Scientist: The target is the bacterial UPF0102 protein GXX51_04460, or possibly one domain of it: MTASSKNLGAQGEELAARYLSACGYVILERNYRSPGGEIDIIAQDGAATCFIEVKTRRSLAYGQPGEHITREKRRRIIRSAISYLSKRGAAAATRACRFDVVYVIFDGATPGDEPRIELVRNAFTL

The starting nanobody, with both chains numbered sequentially, is: QVQLVESGGGLVQAGGSLRLSCAASGRGFSIVESGWFRQAPGKERDIVAAISGSGGNTYYADSVKGRFTISRDNAKNTVYLQMNSLKPEDTAVYYCNAFLRARSGGDPYLSWGQGTQVTVSS

Here is the predicted structure of the unmutated complex.
């Protein structure tokens, strides 16, 4: 169960990345870690640099799309975004930023069912 | 157009103290979150400390916890970094940043200052 949950998250992130690419995003980095937190996917969508959280659920029993991102999680994402931007130089750090969420829901009873994917652009601002 | 101006850097001996200031100039903006980063020669720019807007939430990198204090004066739109018990490894260019929101609306954006040099001699 626990090992399955970790494998499900990796599957969810891969599917999210493919979905974002199909939506016209250009994937820049995945699994970015910094002292202040982590970001699942960093991508370009037009002029905006997007910092993307992937939320993967196995079942509809107790998980729902639109699930809240806590204030603490938002702060960690923001701090990691700032860390990422700082590596690209000061001029690049003044570009537009956006925070998106991708929900990946594996709700089928059989192993072959495709998950439902929901992209929420501008999922939060602070 | 918001400008961030750092000040307070300089040369100090190990064990000494410095206070950095970051003043935001301009009208029609509020600061959502701000912080300090530093970049030593040949290294990446790393977070030092951060402070939320009016919420009073702070964050410190492990390497500075207990020695550095971030604070803000909302009336002056200024963020401070008090640096005590300085070590040679604290030598870096210190940059402030602010995540800004225009009062007219729109997406927030990140702005940086130009940096101030801190040199800690052994």
């Amino acid at each position: 169960m626990t090992a399955s949950s970790k494998n499900l998250g990796a599957q969810g992130e891969e599917l999210a990345a493919r979905y974002l690419s199909a939506c016209g995003y250009v994937i820049l980095e995945r699994n970015y870690r910094s002292p202040g937190g982590e970001i699942d996917i960093i991508a370009q969508d037009g002029a905006a640099t997007c910092f993307i959280e992937v939320k993967t659920r196995r079942s509809l029993a107790y998980g729902q799309p639109g699930e809240h991102i806590t204030r603490e999680k938002r702060r960690r994402i923001i701090r990691s975004a700032i860390s990422y931007l700082s590596k690209r130089g000061a001029a690049a750090a003044t570009r537009a930023c956006r925070f998106d969420v991708v929900y990946v829901i594996f709700d089928g009873a059989t192993p072959g069912d495709e998950p439902r994917i929901e992209l929420v652009r501008n999922a939060f601002t602070l | 157009q918001v400008q961030l101006v750092e000040s307070g850097g300089g040369l100090v001996q190990a064990g000494g103290s410095l206070r950095l200031s970051c003043a935001a100039s301009g009208r029609g903006f509020s600061i959502v979150e701000s912080g300090w980063f530093r970049q030593a020669p040949g290294k990446e720019r790393d977070i030092v400390a951060a402070i939320s807007g009016s919420g009073g939430n702070t964050y410190y990198a492990d390497s500075v916890k207990g020695r550095f204090t971030i604070s803000r004066d909302n009336a002056k739109n200024t963020v401070y970094l008090q640096m005590n018990s300085l070590k040679p490894e604290d030598t870096a260019v210190y940059y402030c940043n602010a995540f800004l929101r225009a009062r007219s609306g729109g997406d927030p954006y990140l702005s940086w200052g130009q940096g101030t040099q801190v040199t800690v001699s052994s």

Colleague: All structures and binding effects here are model predictions, and experiments might show otherwise.

Scientist: The first step is R101K with L110E. The binder's Arg101 grazes the target's Thr125 and Leu126, and its Leu110 rests on the target's Ile82 and Leu85. Is this an improvement?

Colleague: It appears not; predicted binding worsens, and no reliable pose emerges. A charge on that greasy helix face is probably costly, though either change could be responsible. The start remains the parent sequence.

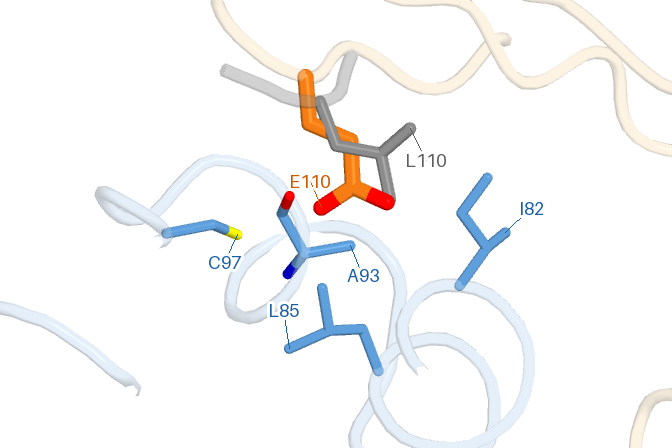
L110E, overlaid on the earlier pose near the target's Ile82 and Leu85, with the old side chain gray, the new one orange and target residues blue. Dashes in these pictures mark polar contacts in a single prediction; the text goes by what most predictions agree on, which may be fewer bonds.

Scientist: Next are T58Q and Y59V. The binder's Thr58 has no lasting contact, while Tyr59 hydrogen-bonds to the target's Pro35 backbone and lies against Gly36 and Arg79. Which way does binding move?

Colleague: Downward, in the prediction, with the pose uncertain, so both are dropped. Valine may be too short to replace the ring.

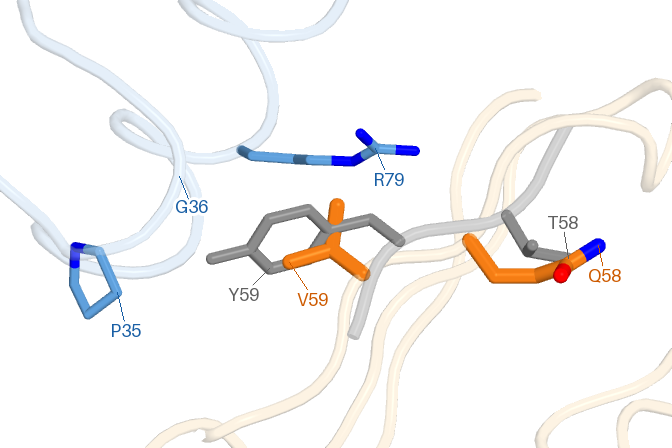
Y59V and T58Q, with the target's Pro35, Gly36 and Arg79.

Scientist: Would I regret ordering Y59E with L110Q, replacing that same tyrosine and leucine?

Colleague: Probably; modelled binding gets worse, and the parent sequence stays. Without a trustworthy pose, I can only infer that polar side chains replace these two packing surfaces poorly.

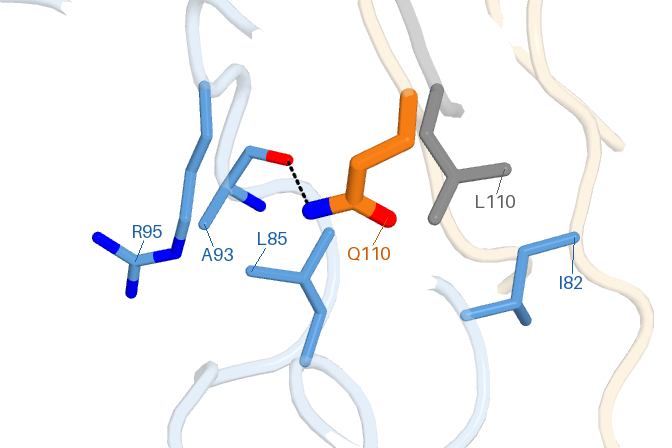
L110Q beside the target's Ile82 and Leu85.

Scientist: Do S52R and Y59F help? The binder's Ser52 only brushes the target's Arg75, and Tyr59 has its Pro35 hydrogen bond.

Colleague: It appears not; predicted binding weakens and the placement is unclear, so neither is kept. Phenylalanine lacks the bonding hydroxyl, and the new arginine may repel the target's Arg75. I can't separate those effects.

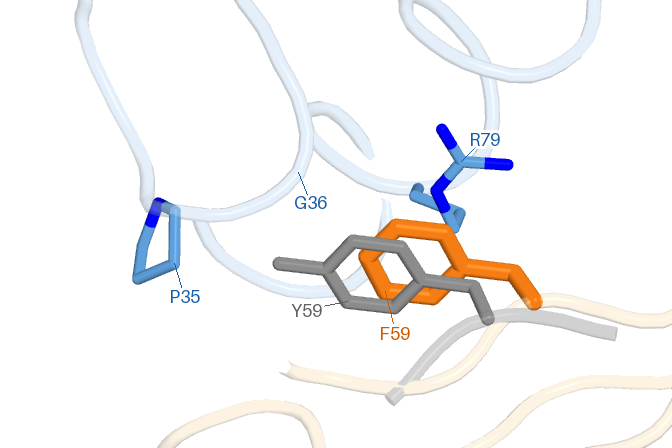
Y59F near the target's Pro35, Gly36 and Arg79.

Scientist: The binder's Asn57, in CDR2, leans on the target's Arg75. In what direction, if any, does N57D move binding?

Colleague: Upward, by prediction. Asp57 forms salt bridges with the target's Arg71 and Arg75, and the binder's Glu33 gains one with Arg75. A similar-sized side chain with a negative charge likely suits this basic patch. This becomes the parent sequence.

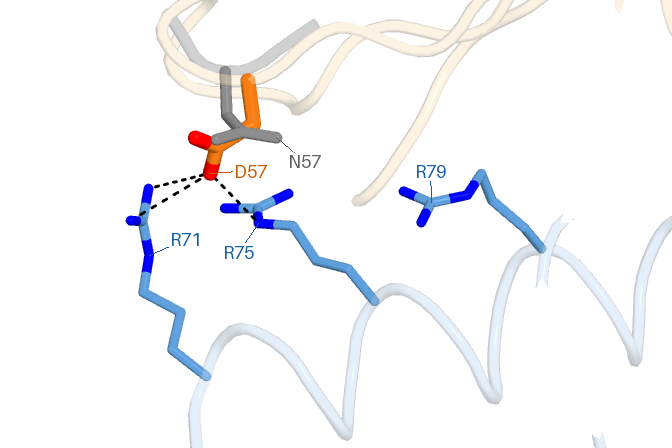
N57D with the target's Arg71, Arg75 and Arg79.

Scientist: Would I regret D57Y with L110W? They replace that salt-bridging aspartate and the leucine on the target's Ile82 and Leu85.

Colleague: Probably; computed binding is far worse, with no dependable pose. Tyrosine gives up the charge, and tryptophan may crowd the helix. Both are discarded.

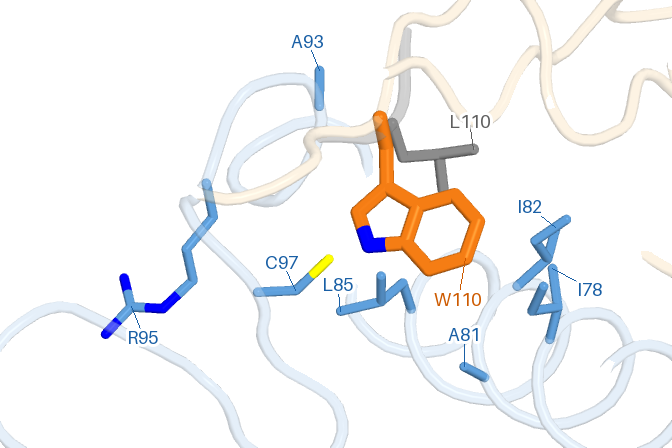
L110W among the target's Ile78, Ile82, Leu85 and Cys97.

Scientist: Is the binder improved by S52Y and R101F? Its Ser52 skims the target's Arg75, and Arg101 now hydrogen-bonds to the target's Leu126 backbone.

Colleague: It appears not; predicted binding falls sharply, so the parent sequence stands. The pose is unresolved, but a ring at 52 may not fit, and phenylalanine's side chain cannot hydrogen-bond as arginine's does.

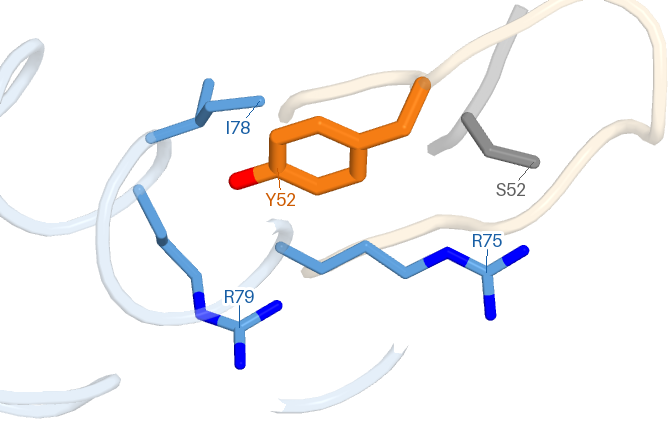
S52Y near the target's Arg75, Ile78 and Arg79.

Scientist: Where do V32L and P108Y take binding? The binder's Val32 touches the target's Leu126, and Pro108, in CDR3, sits against the target's Cys97 with a backbone hydrogen bond.

Colleague: Upward, in the model, and both are carried forward. Leu32 still touches Leu126. Tyr108 keeps the Cys97 contacts and reaches the target's Phe99, while the binder's Tyr109 settles on the target's Ala96. Added packing along this strand may outweigh losses such as the Glu33 bridge to Arg75, though neither change is isolated.

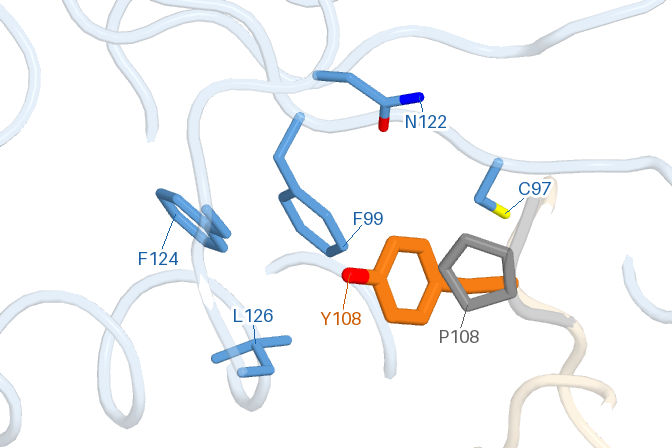
P108Y with the target's Cys97, Phe99 and Leu126.

Scientist: Would I regret F99L with S104D? The binder's Phe99 contacts the target's Ile78, Ile82 and Phe99; its Ser104 has no steady partner.

Colleague: No, predicted binding improves, giving a new parent sequence. Leu99 retains only the target's Phe99, and Asp104 stays unengaged. The binder's Glu33 trades the target's Arg79 for Arg75 and meets Ile78, while Asp57 loses its Arg75 bridge. Perhaps the smaller leucine lets the surfaces settle differently.

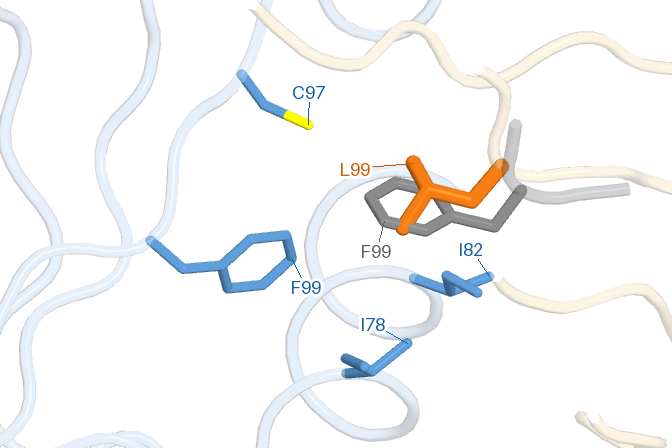
F99L beside the target's Ile78, Ile82 and Phe99.

Scientist: The binder's Tyr59 now lies on the target's Gly36 and Arg79. Does Y59Q alone improve things?

Colleague: It appears not; modelled binding is much worse, and tyrosine stays. Gln59 hydrogen-bonds to Arg79 but loses the packing, and Glu33 swings from the target's Arg75 to Arg79. The ring seems worth more than the new bond. Since the phenylalanine variant also fell, the hydroxyl may matter too, though that step included S52R.

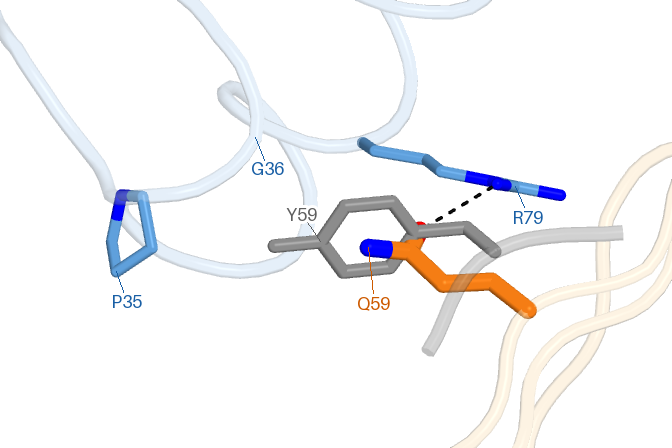
Y59Q with the target's Pro35, Gly36 and Arg79.

Scientist: Which way do I51T and G106D move binding? The binder's Ile51 and Gly106 just graze the target's Arg75 and Asn122, respectively.

Colleague: Neither way; the prediction roughly stays put, as does the parent sequence. Both replacements remain equally peripheral, which probably explains it.

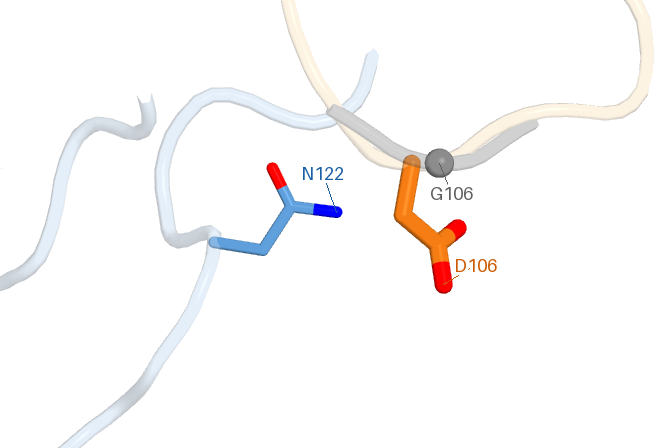
G106D near the target's Asn122.

Scientist: Would I regret L32V with Y109L? The binder's Leu32 now touches the target's Ile78, and Tyr109 covers the target's Arg95 and Ala96.

Colleague: No, binding is expected to improve, and both are kept. Val32 returns to the target's Leu126, and Leu109 meets Thr94 and Ala96. The binder's Leu110 gains a backbone hydrogen bond with the target's Arg95, and Leu99 reaches the target's Ile78, though Glu44 loses its bridge to the target's Lys87. CDR3 may fit the strand more closely, but the credit can't be divided.

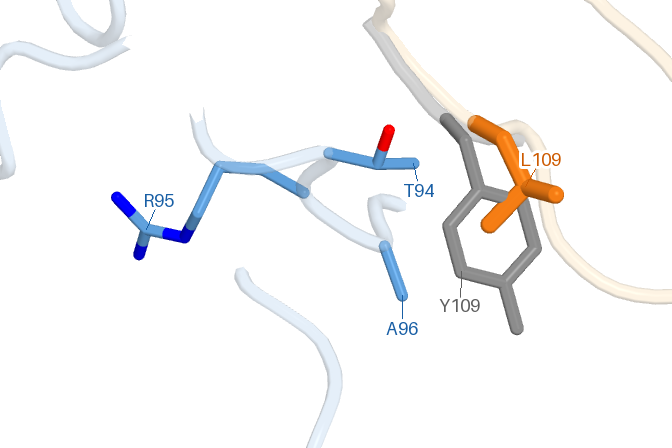
Y109L along the target's Thr94, Arg95 and Ala96.

Scientist: The binder's Leu99 sits against the target's Ile78 and Phe99. Is L99F an improvement?

Colleague: It appears not; predicted binding drops steeply, so leucine stays. The ring adds the target's Ile82 and Cys97, yet the binder's Glu33, Tyr59 and Ser111 lose contacts with Ile78, Gly36 and Thr94, respectively. Its bulk plausibly displaces the rest of the interface, suggesting that leucine contributed to the earlier gain.

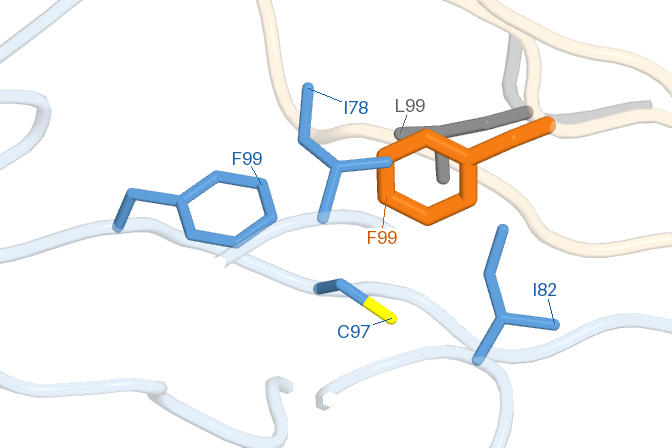
L99F among the target's Ile78, Ile82, Cys97 and Phe99.

Scientist: How do S52D and R103Y move binding? The binder's Ser52 now rests on the target's Arg75, and Arg103 has no regular contact.

Colleague: Hardly at all, in the prediction, so neither is adopted. Asp52 bridges to the target's Arg71 but leaves Arg75, perhaps an even trade. Tyr103 finds no partner.

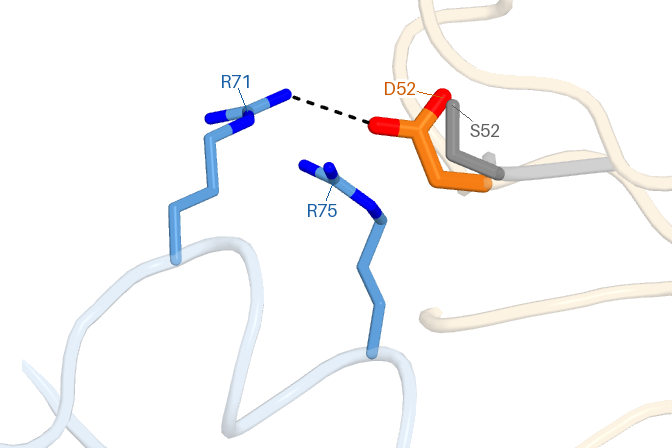
S52D with the target's Arg71 and Arg75.

Scientist: Would I regret S52D with A102S? That is the same serine on the target's Arg75, plus a binder alanine without steady contacts.

Colleague: Not really; computed binding is about unchanged, and so the parent sequence stays. Asp52 packs and pairs with Arg75, Glu33 gains a bridge to the target's Arg79, and Ser102 stays free. The contacts don't explain why the added bridges bring no gain.

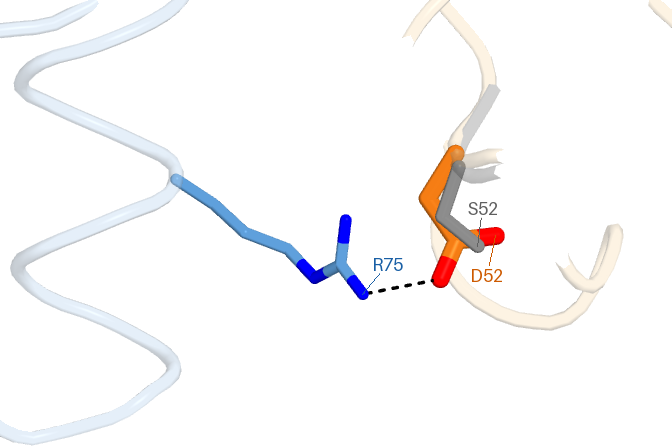
S52D beside the target's Arg75.

Scientist: Which design is best overall?

Colleague: The one carrying N57D, F99L, S104D, P108Y and Y109L. It has a confidently modelled interface and is predicted to bind far better than the start: QVQLVESGGGLVQAGGSLRLSCAASGRGFSIVESGWFRQAPGKERDIVAAISGSGGDTYYADSVKGRFTISRDNAKNTVYLQMNSLKPEDTAVYYCNALLRARDGGDYLLSWGQGTQVTVSS

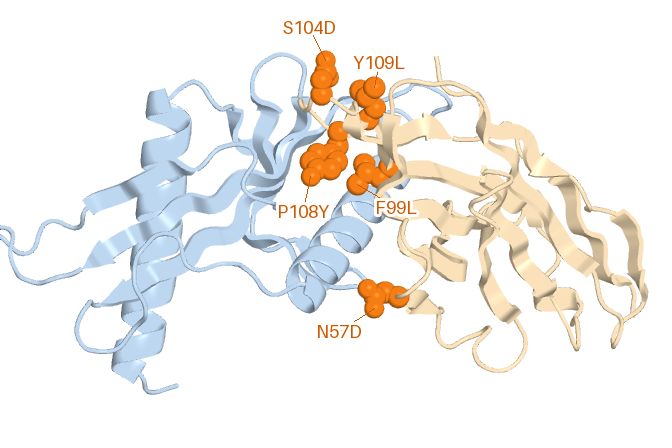
The final complex, with the target pale blue, the binder pale orange and side chains that differ from the start as orange spheres.

Scientist: So what does this target want from a binder?

Colleague: The predictions favor hydrophobic cover for the target's helix around Ile82, supplied by the binder's Phe37, Leu110 and Trp112, with leucine rather than phenylalanine at 99 against the target's Ile78 and Phe99. They favor CDR3 running along the target's Thr94 to Cys97, with backbone hydrogen bonds from Tyr108 and Leu110, and Leu109 packing between those two. Near the target's arginines, they favor the binder's Glu33, Asp57 and Tyr59, while another acid at 52 adds little.

They argue against replacing Tyr59 and, less firmly because those changes came in pairs, against polar or oversized residues at 110, bulky ones at 52 and replacing Arg101. More contacts alone do not ensure better predicted binding.